# Side-chain changes in a minibinder against homoserine O-acetyltransferase

The target is homoserine O-acetyltransferase from the Terrabacteria group.

Target sequence: MYYHYGVPKYLLEKKLFGVFPHKSIDRFHPMMRGLDDVFYVPHSRHTEIRMEDIAKVKDLQILSYSEMAGVHLISDMDCRNFFLTGHSEYDQDTLAKEYFRDADKGLDIDLPYGYFPNDDVNMLPIVKWRSAANLFFTNWLNYFVYQRTPYDLTNSLQ

Starting minibinder: GLSLKEKRRRFKRRLRRMRRALDRMGDDSERFRRYRRAVDRMLRRLDNEDFARAFFNGEVGFDDEDVREVFKLFFFLLSHADDDDDLFVSLFQ

Predicted starting complex, target first:
């Protein structure tokens, strides 16, 4: 983001860590088609990018966000390039492995938000992000790998 | 709609870009070895018209190991593109 568009990254006071609810900005955008009104994405990061800084860049658009986790999916206006702040590729146990690794080192790490049922580390996490992740990948293939022309992007409601 | 041949050509181009991105990162971890194998196998499997048709029609699901690893690689690269200018250019152009 910074080196291509001048969008800075900022250090968070505390690691953003967990599974958070997200929303589409335009649910008819090809990348967002078929997603539920609220969908879930894992995050594990020490930095953020800010919506106001992206808004200053004419060639960028935000496609999804979380009130809790911030900006999620960003693209250029031509949808040639995509950026994610989350990790929809994570397995069921990826956040658990990160938590226990840091806890075993004696680091002061919080439980991942919205991940362990009832915040109980002894319970298996429920994967809530797989269907949205699959849909993002499939939409990218169908609309931006197979069907890509400049004019297809302007007809996102089709 | 695009023909099967054209969909295959376009997706293989993306897979080759992903493969080059992995090579530029130079990581030899088990995760990166899995990614490289999955991309290389997908490139070969897509030359089979029956497999390609099944894949592009959505009939090969994410229980397929190669499809799943390519899926994971896609998200991994998009989340790391901001950290490497040459990775960004290579992946999306």

All structures and outcomes here are computed predictions, and no binding has been measured.

## Round 1

In binder helix 4, Phe75 changes to Val and Leu78 to Tyr. Phe75 sits among target Leu84, Ser88, Glu89, Ala133 and Phe136, while Leu78 meets target Phe82 and Leu84. The result is a large predicted loss. The binder docks differently, with Val75 grazing target Glu89 and Tyr78 against Leu157. Valine may underfill one site or tyrosine crowd the other. The starting design remains the running best.

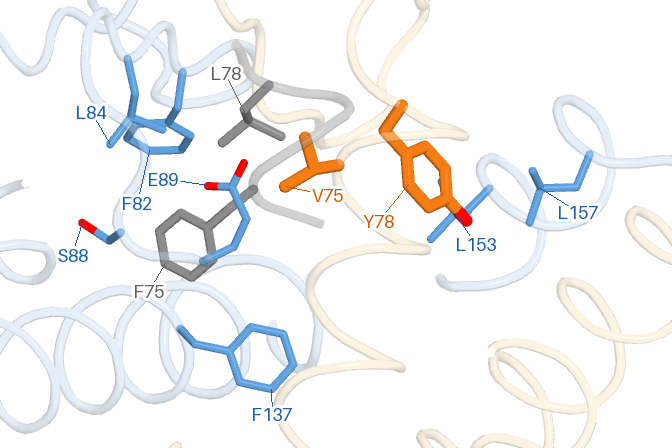
Phe75 to Val and Leu78 to Tyr (old side chains gray, new orange), with target Phe82, Leu84, Glu89 and Leu157 (blue). Throughout, dashed lines are the polar contacts of just the one model drawn; the discussion ignores those that don't recur across predictions.

## Round 2

Binder Arg10 changes to Leu and Lys72 to Ser. Arg10 touches target Val145 and Tyr146, hydrogen bonding to the latter's backbone, and Lys72 touches target Glu89 and forms a salt bridge with Asp91. A predicted loss follows. Leu10 meets target Tyr146 and Thr149, and Ser72 keeps Glu89. Both polar links disappear, and either could account for the loss.

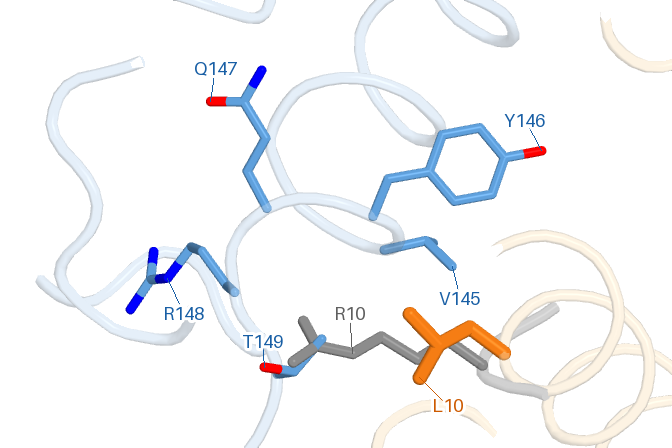
Arg10 to Leu, with target Val145, Tyr146 and Thr149.

## Round 3

Binder Phe74, which lies against target Phe137 and Trp140, changes to Asp, and Phe92, beside target Asn81, changes to Thr. The predicted loss is large, and the binder cannot be placed reliably. A carboxylate facing aromatic rings is a plausible cause, although this round cannot separate the changes.

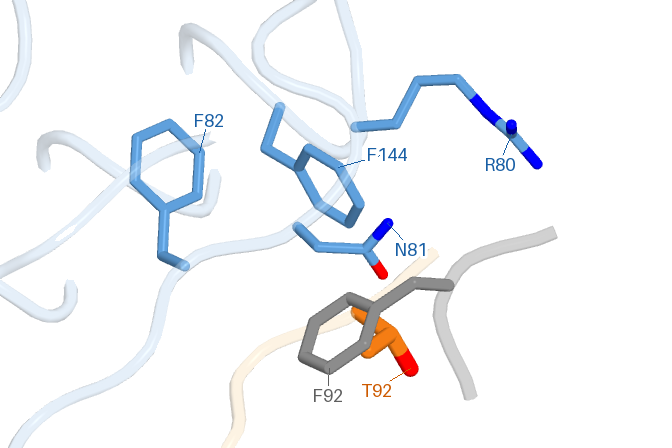
Phe92 to Thr, with target Arg80, Asn81, Phe82 and Phe144.

## Round 4

The binder changes are Phe71 to Tyr and Lys72 to Trp. Phe71 contacts target Ala133, Asn134 and Phe137, and Lys72 pairs with target Asp91. Together the changes give a predicted loss. Tyr71 hydrogen bonds to target Asn134 and Trp72 to the Glu89 backbone, but these bonds apparently fail to offset the missing salt bridge and Ala133 contact.

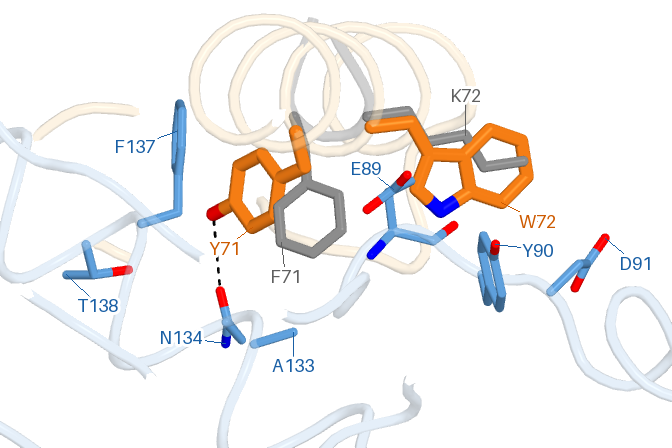
Phe71 to Tyr and Lys72 to Trp, with target Glu89, Asp91, Asn134 and Phe137.

## Round 5

Binder Arg14 and Phe74 both change to Leu. Arg14 lies along target Trp140 and Val145, and Phe74 against Phe137 and Trp140. This produces a large predicted loss. The binder shifts, leaving Leu14 on target Leu153 and Leu74 on Trp140 alone, while binder Arg10 and Phe11 lose target Val145. Altering both neighbours of Trp140 may loosen the hold on that target helix.

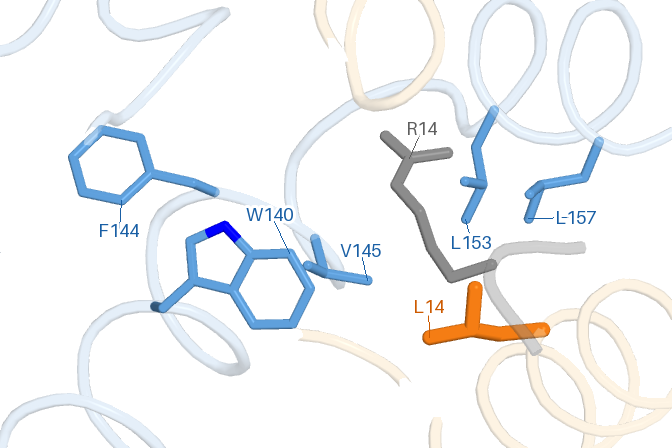
Arg14 to Leu, with target Trp140, Val145 and Leu153.

## Round 6

Binder Phe74, the partner of target Phe137 and Trp140, changes to Glu. The outcome is a large predicted loss, with no dependable binding position. Burying a negative charge against these rings probably strips it of water without supplying a partner.

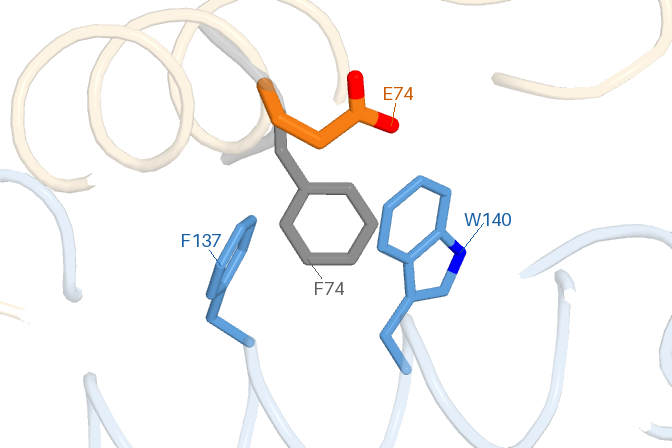
Phe74 to Glu, with target Phe137 and Trp140.

## Round 7

Binder Phe75, in the target pocket lined by Leu84, Ala133 and Phe136, changes to Leu, and Asp85, next to target Tyr3, changes to Pro. The pair yields a predicted loss. Pro85 keeps its contact, but Leu75 reaches only target Ser88 and Glu89. Leucine seems too small for the pocket, though proline may also disturb binder helix 5.

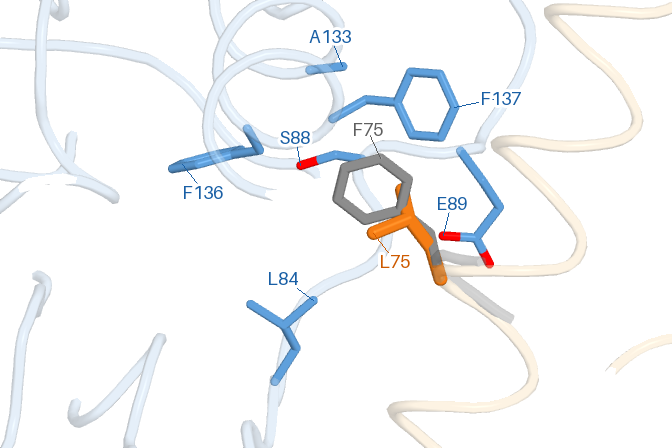
Phe75 to Leu, with target Leu84, Ser88, Glu89, Ala133 and Phe136.

## Round 8

Binder Phe74, facing target Phe137 and Trp140, changes to Leu on its own. There is a predicted loss, milder than with glutamate. Leu74 still touches both rings, so a nonpolar side chain appears to replace phenylalanine in part. The larger loss in round 5 suggests that Leu14 adds a cost there.

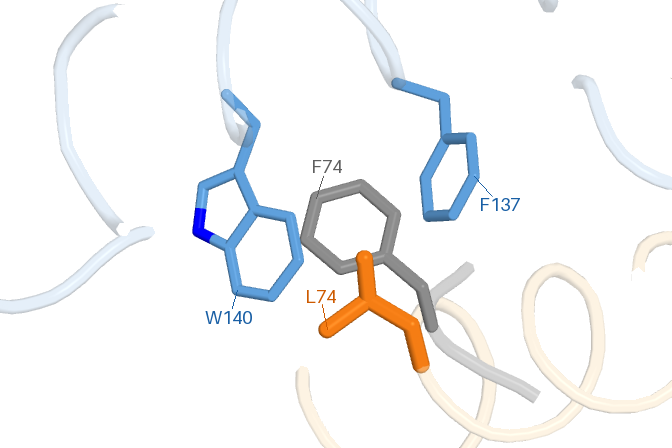
Phe74 to Leu, with target Phe137 and Trp140.

## Round 9

Binder Val89, which only brushes target His4, changes to Ser. The prediction is essentially unchanged, and the change is not kept. Ser89 makes no lasting target contact, while binder Asp85 gains a hydrogen bond to target His4. Valine probably contributes little at this edge.

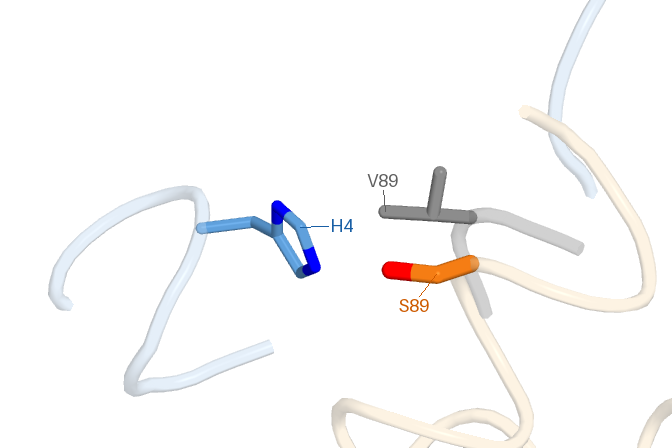
Val89 to Ser, with target His4.

## Round 10

Binder Arg14, resting on target Trp140 and Val145, changes to Glu. Neither a gain nor a loss is predicted, and arginine stays. Glu14 touches the same residues, and binder Met18 also reaches Trp140. Contact along the side chain seems to matter more here than the sign of its charge.

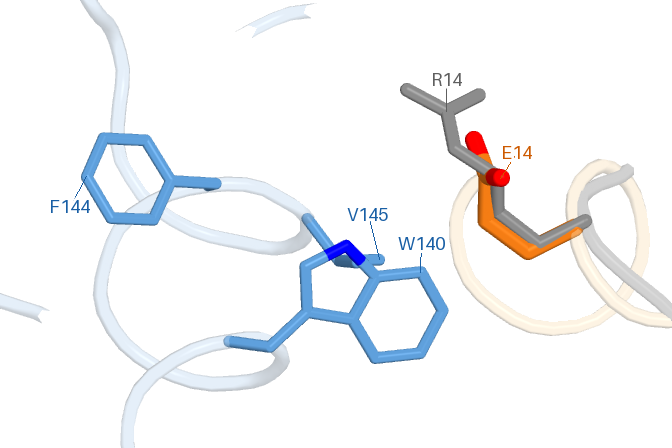
Arg14 to Glu, with target Trp140, Phe144 and Val145.

## Round 11

The only change is binder Phe74 to Asp, opposite target Phe137 and Trp140. A large predicted loss results, and no reliable complex emerges. As with glutamate, the aromatic surface likely disfavors an acid. This change alone suffices for a loss like that in round 3.

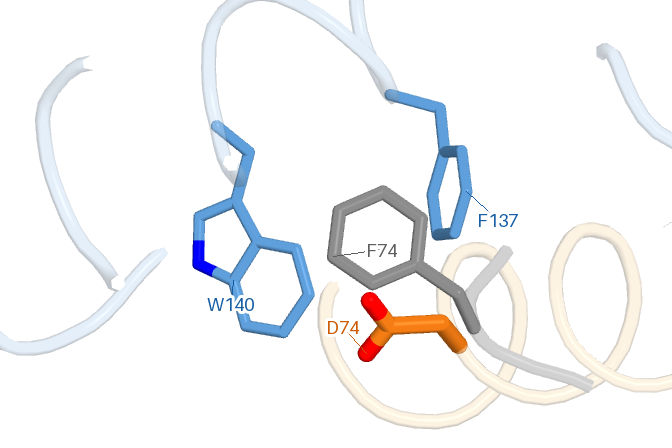
Phe74 to Asp, with the variant overlaid on the earlier design's pose beside target Phe137 and Trp140.

## Round 12

Binder Phe75 changes to Arg and Leu78 to Tyr. Both original residues touch target Leu84, with Phe75 also reaching Phe136 and Leu78 reaching Phe82. The predicted loss is large. In a different docking arrangement, Arg75 forms a salt bridge with target Glu89 and hydrogen bonds to His87 and the Leu84 and Gly86 backbones, while Tyr78 has no stable partner. These polar links apparently cannot replace the nonpolar fit. Tyr78, also present in round 1, may share responsibility.

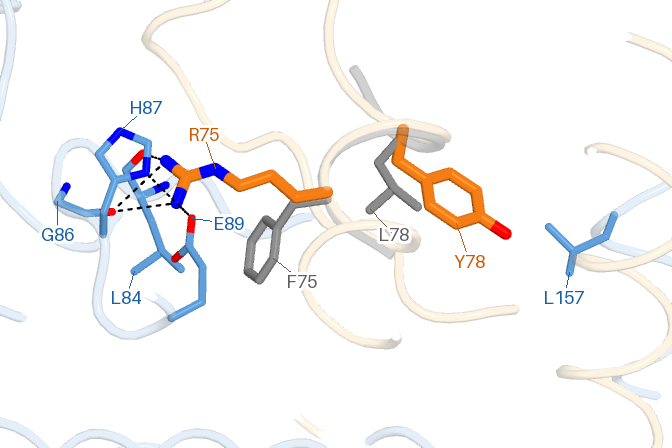
Phe75 to Arg and Leu78 to Tyr, with the old binder overlaid on the new pose beside target Leu84, Gly86, His87 and Glu89.

## Round 13

Binder Phe56, in helix 3 against target Tyr146, changes to Arg, and Phe62, in a loop against target Asn134 and Phe137, changes to Ile. This brings a large predicted gain, and both changes enter the running best. Arg56 only skims Tyr146, and Ile62 settles against target Arg130. The smaller loop residue may let the binder seat better, but the contacts do not explain the size of the gain.

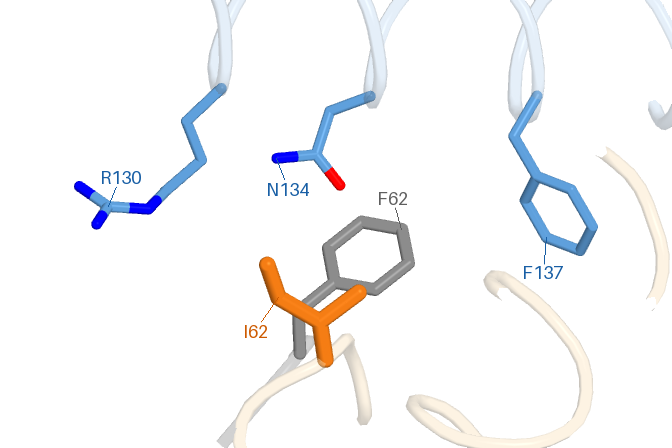
Phe62 to Ile, with target Arg130, Asn134 and Phe137.

## Round 14

Binder Met18, now touching target Trp140, changes to Gln, and Phe76, in marginal contact with target Glu89, changes to Ile. Against the running best, this is a predicted loss. The binder shifts, with Ile76 contacting Glu89 more fully and Gln18 scarcely reaching Trp140. Reduced nonpolar cover of the tryptophan is a possible cause, though neither change is isolated.

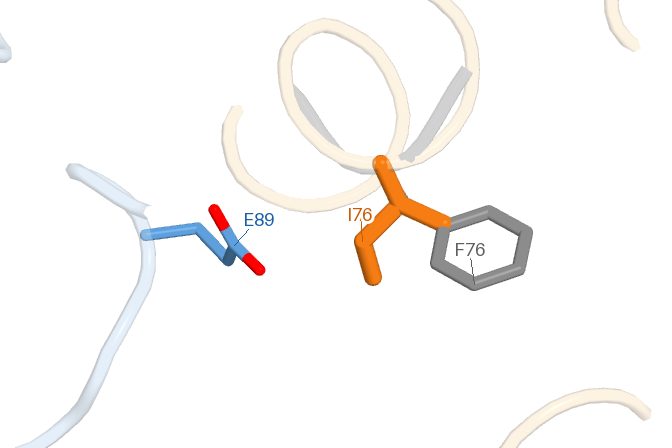
Phe76 to Ile, with target Glu89.

## Round 15

Binder Phe88, in helix 5 against target His4, Asn81 and Phe83, changes to Asn. The result is a predicted gain, and Asn88 joins the running best. It hydrogen bonds to the backbone of target Phe82, in a strand. Binder Phe11 and Leu91 gain interactions with target Trp140, and Arg14 bonds to the target Phe144 backbone. A small amide suits exposed backbone and may allow a closer approach.

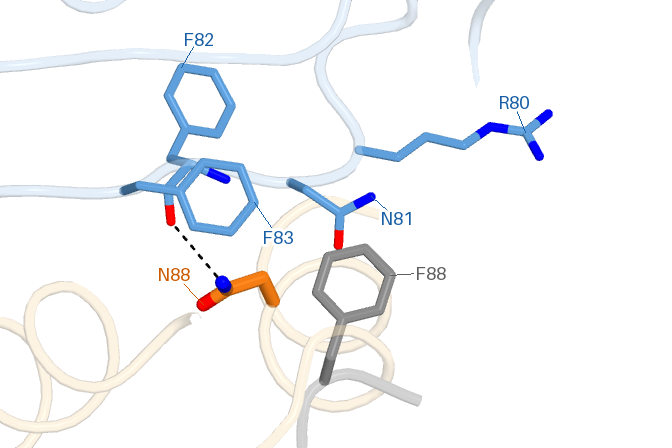
Phe88 to Asn, with the old binder overlaid on the new pose beside target Asn81, Phe82 and Phe83.

## Round 16

Binder Phe71 changes to Met and Phe92 to Leu. Phe71 touches target Glu89, Ala133, Asn134 and Phe137, and Phe92 now sits among target Met31, Phe82, Trp140 and Phe144. The prediction stays about level, and neither change is kept. Met71 retains Asn134 and Phe137, while Leu92 retains Phe82 and Trp140 and adds target Arg80 and Asn81. Nonpolar bulk may be sufficient at these positions.

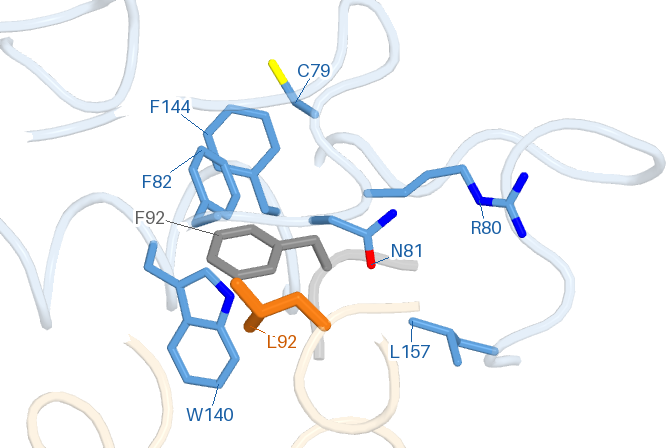
Phe92 to Leu, with target Arg80, Asn81, Phe82 and Trp140.

## Round 17

Binder Arg56, at the fringe of target Tyr146, changes back to Phe. No appreciable difference is predicted, so Arg56 stays. Phe56 restores the Tyr146 contact, while binder Phe55 loses target Leu141. Since either residue serves here, Ile62 is the likelier source of the gain in round 13.

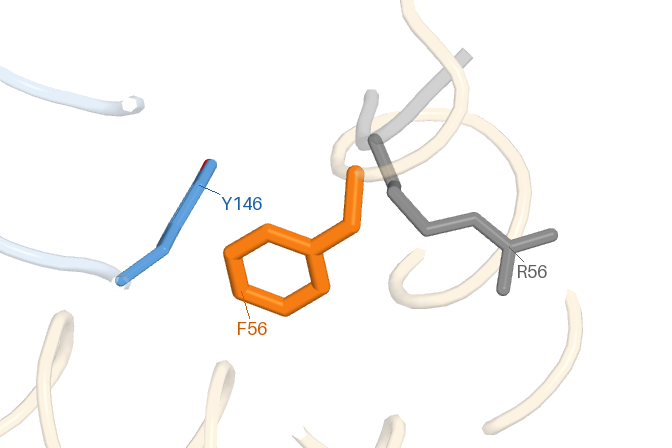
Arg56 to Phe, with target Tyr146.

## Round 18

Binder Arg56 to Phe is combined with Val89 to Glu. Arg56 lightly touches target Tyr146, as Val89 does target Arg80 and Asn81. The combination gives a predicted loss. Phe56 meets Tyr146 and the Glu89 backbone bonds to Asn81, but binder Phe11, Phe55 and Phe92 lose target Trp140, Leu141 and Met31, respectively. Given round 17, the glutamate is the likely cause, perhaps by unsettling the wider fit.

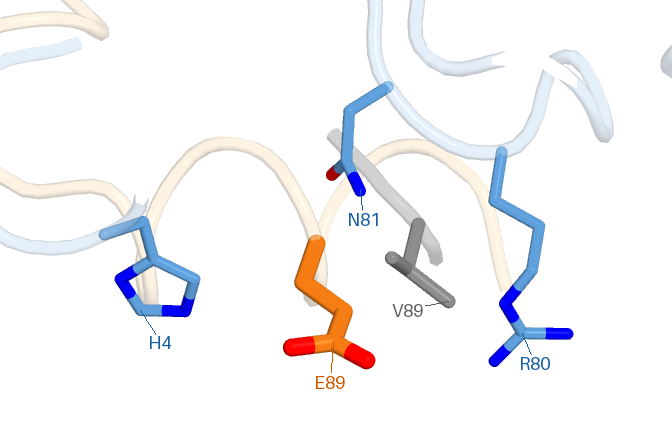
Val89 to Glu, with target His4, Arg80 and Asn81.

## Final design and target preferences

The best design comes from round 15. It carries Phe56 to Arg, Phe62 to Ile and Phe88 to Asn, and shows a large predicted gain over the start with a confidently modelled interface.

Final sequence: GLSLKEKRRRFKRRLRRMRRALDRMGDDSERFRRYRRAVDRMLRRLDNEDFARAFRNGEVGIDDEDVREVFKLFFFLLSHADDDDDLNVSLFQ

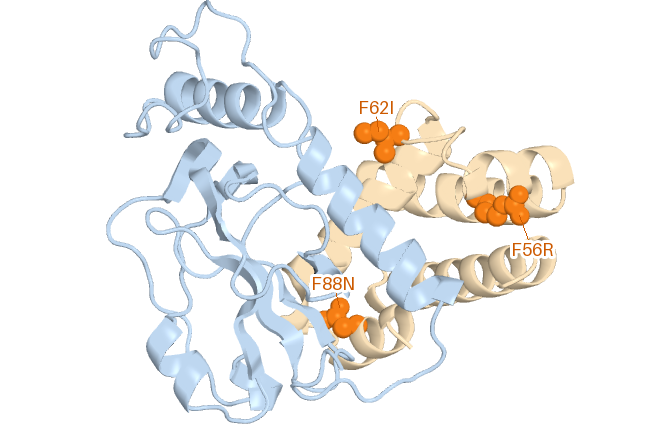
The final complex, with the target pale blue, the binder pale orange and side chains that differ from the start as orange spheres.

The predictions favor a nonpolar core on binder helix 4: Phe74 against target Phe137 and Trp140, Phe75 among Leu84, Ala133 and Phe136, and Leu78 on Phe82 and Leu84. Beside this core, they favor binder Lys72 paired with target Asp91, and Arg10, Phe11, Arg14 and Met18 covering the target's Trp140 to Val145 stretch. Among these, only Phe74 is shown to matter by single changes.

At the edges, the predictions favor isoleucine at binder position 62 and a small amide at 88 that can bond to target backbone. They tolerate Glu14, Phe56, Ser89, and Met71 together with Leu92. They most clearly disfavor an acid at binder position 74 and, on the evidence of paired changes, smaller or charged residues at 75, tyrosine at 78 and glutamate at 89. New hydrogen bonds are not expected to compensate for disrupting the nonpolar core.